Target, a DUF302 domain-containing protein from Gammaproteobacteria (possibly one domain of it): MAMKTLKTILIVTLTTLILSACNMGSMMIHEEESHYDYGKTVETIKANAKATGWLVPKVYNFQASMLKHNQPDPGKISVLKLCKPEIAAQMLASDNNKYVSVMMPCSVSVYEKSDGKTYVASMNMGLMSKVMGSEVGPILKRVSEEDAEILSFLKEK
Binder at the start, a 76-residue minibinder and the first baseline: SLFSRPRSPRQRRLAELLRRFAAVMAAGGSEENRRRADELERQLLDILEDSDDEDDNEEFNQRVLRKIQEFRRARQ

The two are predicted to dock like this:
């Protein structure tokens, strides 16, 4: 009884830890299906960004990049870089906060999967805002709210 | 079609390079033509890989990419 109970507790504890680790990626990066095809999804994000004062300074087309470097064709996939200069200026005003530049401009990935459906992925800036401290946290909270507005079409029918 | 009037400087450059690519493909499979085709493909992919919002059009990009892949398959 006691030995089997201990083994059961250890197995359940280990299984719980494994399941928690498997879910960590979904907490850090949101992925959501788009109601639109790939092209319309990209253009809608760009239009919504512009409408809310965000720039899209770069779009990286990974399909073109992989073909250029003679790698397997990944299908349709791009990363859009989104920037609101006034928010970026707030973040970069202090040397202590410049390390956040590794995540700047904000990235939104748009890709088609083999099921023919289009997906959008982005960093969970809401979660990041809660763990990045008193100077960076409030700025990332604003980013989270504005990015959610840009991507709000994903939740509408 | 891809060869109708492009609307932006970037689209014009892509269309011009694609016309040259098609001409080299039609000229046959000599070693020199294969090298020219590879170089034109690389130039097209450089432009497609990285764009800004003002001159970018995703529908146009996808059409150019499909044509590049067709030409790549024809050379293999």
């Amino acid at each position: 009884m006691a030995m089997k109970t201990l083994k059961t507790i250890l197995i359940v504890t280990l299984t719980t830890l494994i399941l928690s680790a498997c879910n960590m990626g979904s907490m850090m990066i949101h992925e959501e299906e788009s109601h639109y095809d790939y092209g319309k999804t990209v253009e809608t994000i760009k239009a919504n960004a512009k409408a809310t004062g965000w720039l899209v300074p770069k779009v990286y087309n990974f399909q073109a990049s992989m073909l250029k470097h003679n790698q397997p064709d990944p299908g349709k996939i791009s990363v859009l870089k989104l920037c609101k200069p006034e928010i970026a200026a707030q973040m970069l005003a202090s040397d202590n906060n410049k390390y956040v530049s590794v995540m700047m401009p904000c990235s939104v990935s748009v890709y088609e999967k083999s099921d023919g459906k289009t997906y959008v992925a982005s960093m969970n800036m809401g979660l990041m805002s809660k763990v990045m401290g008193s100077e960076v946290g409030p700025i990332l909270k604003r980013v989270s709210e504005e990015d959610a507005e840009i991507l709000s079409f994903l939740k509408e029918k | 079609s891809l060869f109708s009037r492009p609307r932006s400087p970037r689209q014009r450059r892509l269309a011009e390079l694609l016309r040259r690519f098609a001409a080299v493909m039609a000229a046959g499979g000599s070693e020199e033509n294969r090298r020219r085709a590879d170089e034109l493909e690389r130039q097209l992919l450089d432009i497609l890989e990285d764009s800004d919002d003002e001159d970018d059009n995703e529908e146009f990009n996808q059409r150019v990419l499909r044509k590049i892949q067709e030409f790549r398959r024809a050379r293999q």

The binder sat against two helical stretches of the target, one from Tyr38 to Lys50 and one from Gln63 to His69, and against the strand between them, Lys58 to Asn61. Lysines were plentiful there (Lys46, Lys50, Lys58, Lys68), with small or greasy spots at Val42, Val56, Ala64 and Leu67. The binder met this surface with helix 2, an acidic loop after it, and helix 3. All structures and outcomes below came from a prediction model's interface score; none was tested at the bench.

Trial 1. Binding verdict, D53W with E58H in the binder: predicted to have worsened. The baseline was kept. Binder Asp53, in the loop, had only grazed target Val56. Glu58, on helix 3, had hydrogen-bonded to Tyr38 and packed on Tyr38 and Glu43, its backbone also bonding to Glu43. The model with both substitutions had no dependable placement, so their new contacts could not be read. Losing an acid at 53, in a lysine-rich neighborhood, may have hurt.

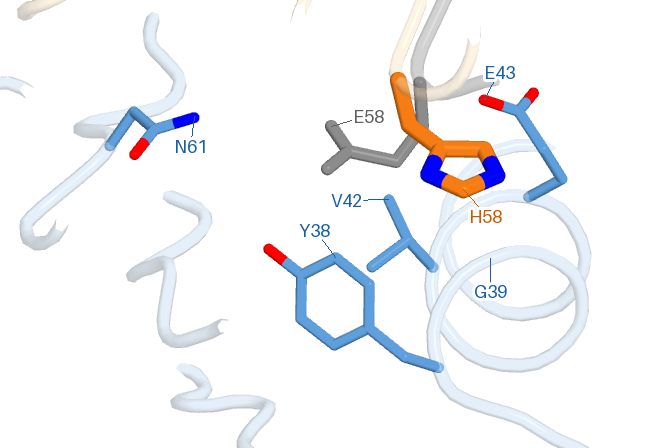
Close-up of E58H, old side chain gray and new one orange, with target residues Tyr38, Gly39, Val42, Glu43 and Asn61 in blue. Only one of the repeated predictions is pictured each time, with dashes for its possible hydrogen bonds; the text follows the consensus of the predictions, so the two can differ.

Trial 2. With D53L, E58D and R72F swapped in, the binder ended up a weaker binder by prediction, and the baseline stayed. Asp53 and Glu58 started from the contacts just described. Arg72, on helix 3, had packed on target Leu67 and used its side chain to hydrogen-bond to that residue's backbone. Phe72 could still be greasy toward Leu67 but could not make that hydrogen bond, a possible part of the loss. The pose was again uncertain, and the three effects could not be separated.

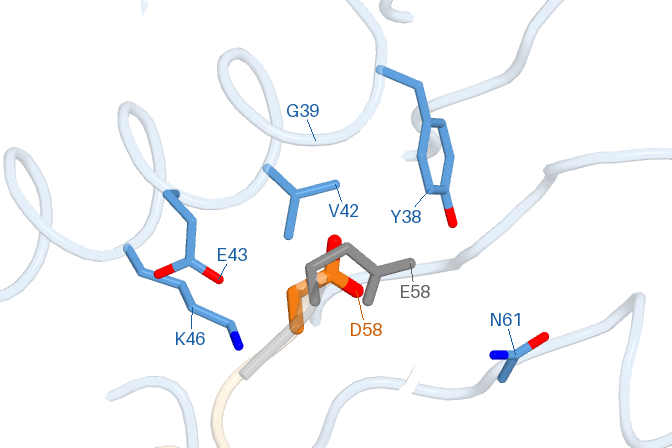
Close-up of E58D, with target residues Tyr38, Gly39, Val42, Glu43, Lys46 and Asn61.

Trial 3. The combination S51K, D56E and L65S was predicted to be strongly unfavorable for binding, so the baseline did not change. In the loop, Ser51 had paired backbone to backbone with target Val59, and Asp56 had formed a salt bridge with Lys46. On helix 3, Leu65 had packed on Ala64. Small, polar Ser65 offered little to replace that greasy contact, which may have contributed. D56E kept the charge, yet no trustworthy pose showed whether the salt bridge survived.

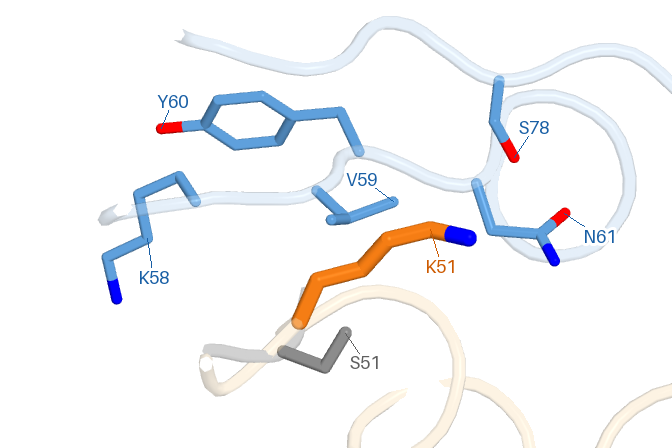
Close-up of S51K, laid onto the earlier design's pose, with target residues Lys58, Val59, Tyr60, Asn61 and Ser78.

Trial 4. Scored L48S, D52W and D53Y together. Verdict: a large predicted loss, and the baseline held. Leu48, on helix 2, had lightly touched target Asn61 and Ala64; loop residues Asp52 and Asp53 had brushed Val56, with Asp52 also near Pro57. Two acids gave way to bulky aromatics beside a lysine-rich surface, a plausible cost in both charge and fit. The substituted binder could not be placed reliably, so no single change could be blamed.

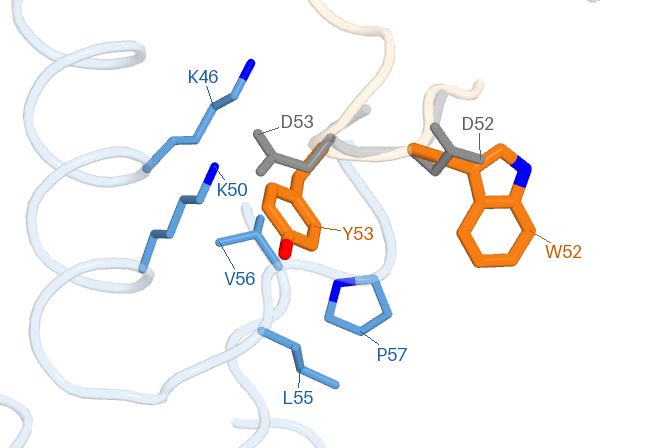
Close-up of D53Y and D52W, with target residues Lys46, Lys50, Leu55, Val56 and Pro57.

Trial 5. Binding verdict, D50Y, S51Y and R72Y in the binder: predicted to have worsened greatly. The baseline was retained. Asp50, in the loop, had packed on target Lys58 and Tyr60 and formed a salt bridge with Lys58. Ser51 had held its backbone pairing with Val59, and Arg72 its contacts with Leu67. Two neighboring tyrosines probably crowded a loop that ran close to the target strand. The resulting interface was too uncertain to trace.

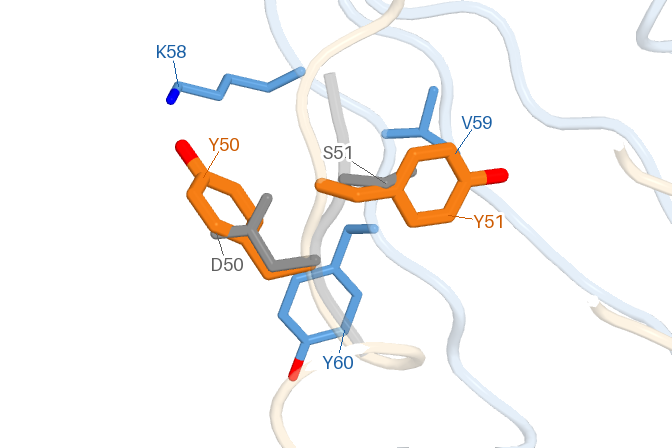
Close-up of D50Y and S51Y, with target residues Lys58, Val59 and Tyr60.

Trial 6. With L48W and S51M swapped in, the binder ended up a far weaker binder by prediction; the baseline stood. Leu48 had made only slight contact with target Asn61 and Ala64, while Ser51 had paired with Val59 through its backbone. Both replacements were larger, and added bulk may have disturbed the close approach of helix 2 and the loop. No confident new contacts emerged to test that idea.

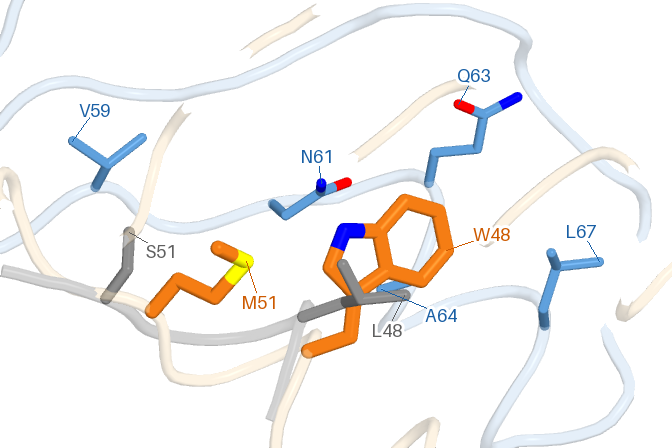
Close-up of S51M and L48W, with target residues Val59, Asn61, Gln63, Ala64 and Leu67.

Trial 7. The combination S8T, R42Y and D46S was predicted to be favorable for binding, and it became the new baseline. Residue 8, in a loop, had no steady target contact before or after. On helix 2, Arg42 had none either, but Tyr42 packed on target Lys68. Asp46 had packed on Lys68 and formed a salt bridge with it; Ser46 kept a hydrogen bond instead. An aromatic ring can rest well against a lysine, which may have offset the lost salt bridge. Leu65 lost its packing on Ala64, and the gain belonged to the set as a whole.

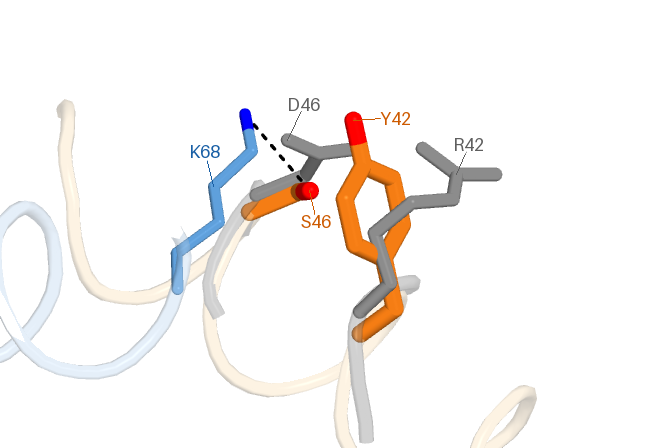
Close-up of D46S and R42Y, with target residue Lys68.

Trial 8. Scored D50A with E58A. Verdict: a predicted gain, and both substitutions were carried forward in the new baseline. Asp50 had packed on target Lys58 and formed a salt bridge with it; Ala50 packed on Tyr60 instead. Glu58 had touched Tyr38, Gly39, Val42 and Glu43. Ala58 gave up the hydrogen bond to Tyr38 but still packed on Val42 and Glu43, and its backbone bond to Glu43 remained. Removing an acid beside acidic Glu43 may have eased repulsion. Elsewhere, Glu49 gained packing on Ala64 and Lys68, and Leu65 returned to Ala64.

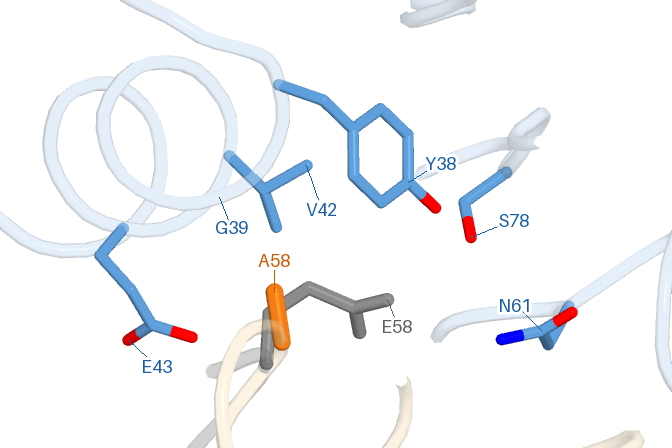
Close-up of E58A, with target residues Tyr38, Gly39, Val42, Glu43, Asn61 and Ser78.

Trial 9. Binding verdict, A50T, E54A and Q69L in the binder: predicted to be steady. The baseline was not replaced. Thr50 packed on target Tyr60 as Ala50 had. Glu54, in the loop, had barely met Lys50, and Ala54 made no steady contact. On helix 3, Gln69 had packed on Leu67 and hydrogen-bonded to Asp73; Leu69 kept only the packing. Greasy contact at Leu67 may have made up for the lost hydrogen bond, although Glu49 also lost its packing on Ala64 and Lys68.

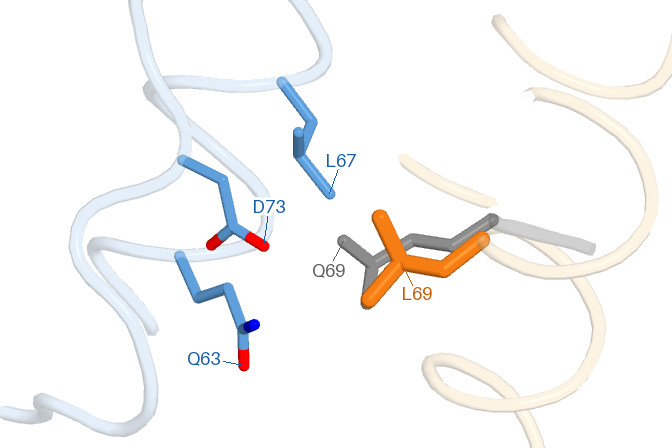
Close-up of Q69L, with target residues Gln63, Leu67 and Asp73.

Trial 10. With E49I and L65K swapped in, the binder ended up a much weaker binder by prediction. The baseline remained. Glu49, on helix 2, had paired with target Asn61 through its backbone, hydrogen-bonded to Ser65, formed a salt bridge with Lys68 and packed on Ala64, Ser65 and Lys68. Leu65 had packed on Ala64. Ile49 had no charge to offer Lys68, a likely source of trouble, but L65K changed a second contact and the new pose was unreliable.

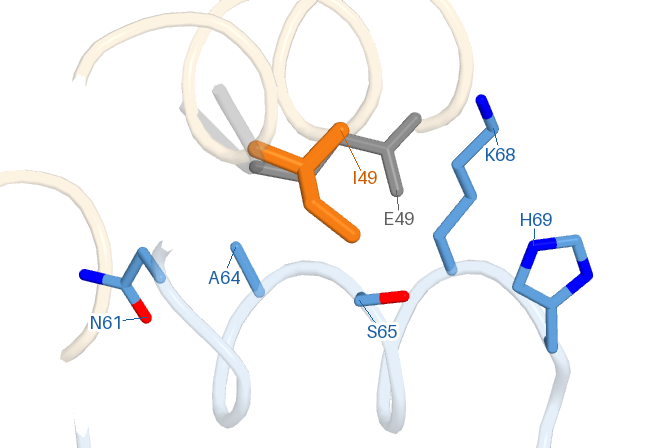
Close-up of E49I, laid onto the earlier design's pose, with target residues Asn61, Ala64, Ser65, Lys68 and His69.

Trial 11. The combination E49N, N57H and L65Y was predicted to be very unfavorable for binding, leaving the baseline in place. Glu49 and Leu65 started with the contacts listed in trial 10, and Asn57, in the loop, had merely skimmed target Glu43 and Lys46. Asn49 stayed polar but was uncharged, so it could not form a salt bridge with Lys68. That fits the loss without proving its cause, since three residues changed and their new positions were unclear.

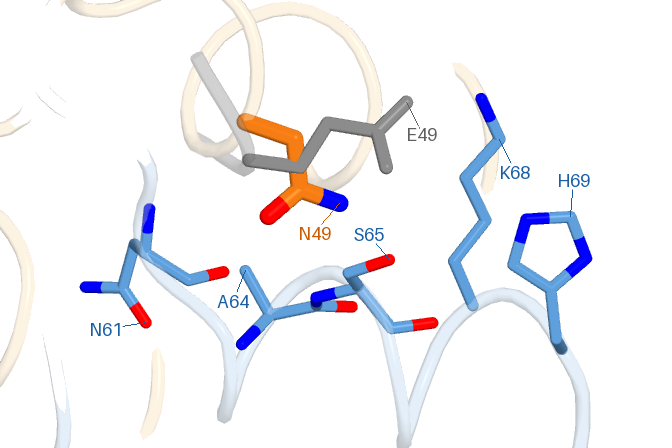
Close-up of E49N, laid onto the earlier design's pose, with target residues Asn61, Ala64, Ser65, Lys68 and His69.

Trial 12. Scored S51G with A58E. Verdict: a large predicted loss; the baseline was kept. Gly51 preserved the backbone pairing with target Val59. Glu58 packed on Tyr38, Gly39 and Val42, and its backbone still bonded to Glu43. Glu49 picked up contacts with Tyr60 but lost its packing on Ala64 and Lys68, while Ala50 lost Tyr60. Returning an acid next to Glu43 may have been costly, though glycine's extra flexibility could not be excluded.

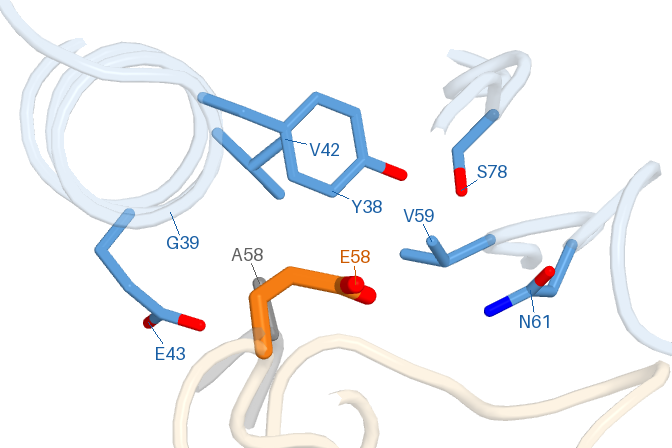
Close-up of A58E, with target residues Tyr38, Gly39, Val42, Glu43, Val59, Asn61 and Ser78.

Trial 13. Binding verdict, E49S with E54Y in the binder: predicted to have worsened greatly. The baseline was unchanged. Here the new contacts could be read. Ser49 kept the backbone pairing with target Asn61 and the packing on Ala64 and Ser65, but lost the hydrogen bond to Ser65 and everything it had made with Lys68. The missing negative charge was the likeliest reason. Tyr54 gained no steady contact in place of Glu54's faint one with Lys50.

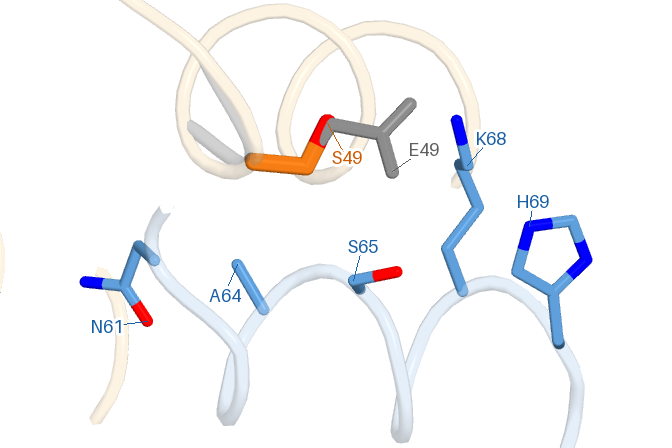
Close-up of E49S, with target residues Asn61, Ala64, Ser65, Lys68 and His69.

Trial 14. With A50V, L65I and Q69L swapped in, the binder ended up a stronger binder by prediction, and this version became the baseline. Val50 packed on target Tyr60, as Ala50 had. Ile65 packed on Gln63 where Leu65 had packed on Ala64. Leu69 kept its packing on Leu67 and gave up the hydrogen bond to Asp73. Slightly more greasy surface at 50 may have helped, but the trial did not isolate it from the other two changes.

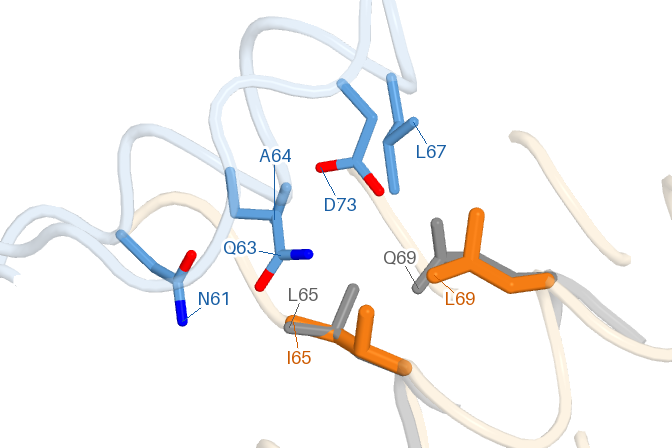
Close-up of L65I and Q69L, with target residues Asn61, Gln63, Ala64, Leu67 and Asp73.

Trial 15. The combination S46W, N57D and I65Y was predicted to be highly unfavorable for binding, so the baseline stood. Ser46 had hydrogen-bonded to target Lys68, Asn57 had lain at the edge of Glu43 and Lys46, and Ile65 had packed on Gln63. Large aromatics at 46 and 65 may have been too bulky for the helices' close approach. The model gave no firm pose, leaving the individual contributions open.

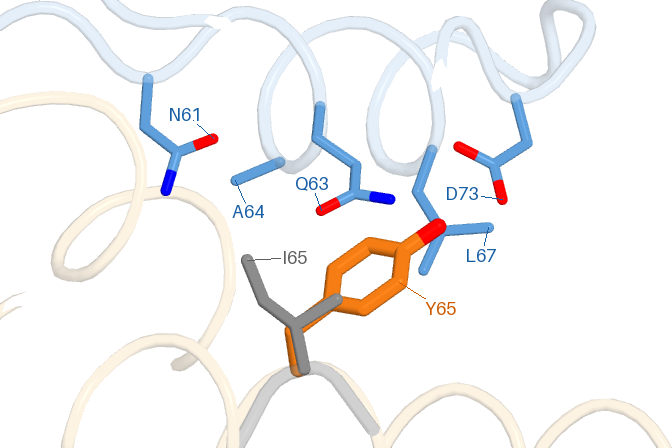
Close-up of I65Y, with target residues Asn61, Gln63, Ala64, Leu67 and Asp73.

Trial 16. Scored D56Y with Q62W. Verdict: a large predicted loss, and the baseline was retained. Tyr56 packed on target Val42, Lys46 and Val59 and kept the backbone bond to Lys46, but Asp56's salt bridge with Lys46 was gone. On helix 3, Gln62 had packed on Tyr38 and Lys76 and hydrogen-bonded to Gln63; Trp62 kept only Lys76. Glu49 also lost packing on Ala64 and Lys68. The added ring contacts apparently did not repay the lost charge pairing and polar contact.

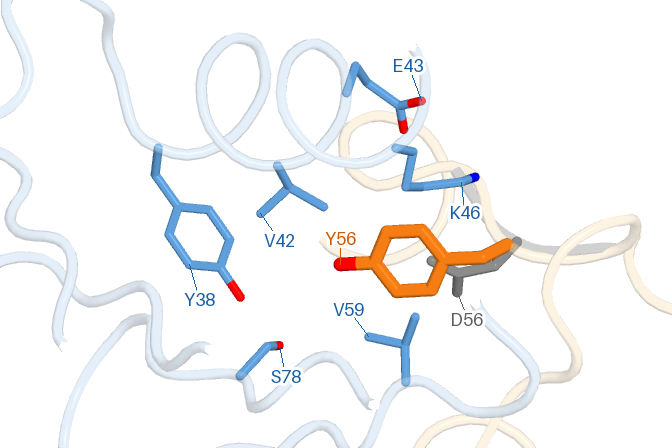
Close-up of D56Y, with target residues Tyr38, Val42, Glu43, Lys46, Val59 and Ser78.

The best design overall was the one from trial 14, predicted to bind far better than the starting binder: SLFSRPRTPRQRRLAELLRRFAAVMAAGGSEENRRRADELEYQLLSILEVSDDEDDNAEFNQRVIRKILEFRRARQ

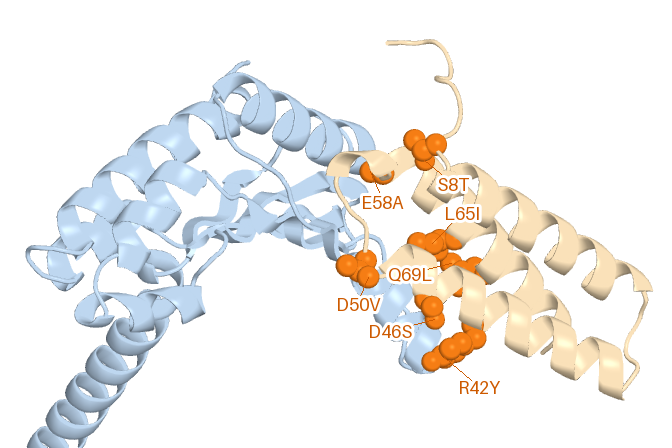
The whole final complex, target pale blue and binder pale orange, with side chains that differ from the start as orange spheres.

The predictions favored a binder that answered this target's lysines with a few well-placed acids and its greasy patches with modest side chains. Glu49 was the clearest case: Ile, Asn and Ser all accompanied large losses, so a negative charge facing Lys68 looked worth keeping, although each came with another substitution. Asp56, paired with Lys46, and Asp53, near Lys50 and Val56, also looked best left acidic. Acid was not welcome everywhere: position 58, beside target Glu43, appeared to favor small Ala.

Position 50 favored a small or medium greasy side chain against Tyr60, with Val in the best design and Tyr in a poor one. Position 65 favored Leu or Ile; Ser, Lys and Tyr all appeared in losing sets. Leu69 suited Leu67, and Arg72 was best kept for its hydrogen bond to that residue's backbone. On helix 2, Tyr42 and Ser46 together served Lys68. Ser51 was best left alone, as four different replacements all came with large losses. The pattern to avoid was bulk in the loop or at 46, 48 and 62. Because every trial combined substitutions, these remain leanings of the model, not isolated effects.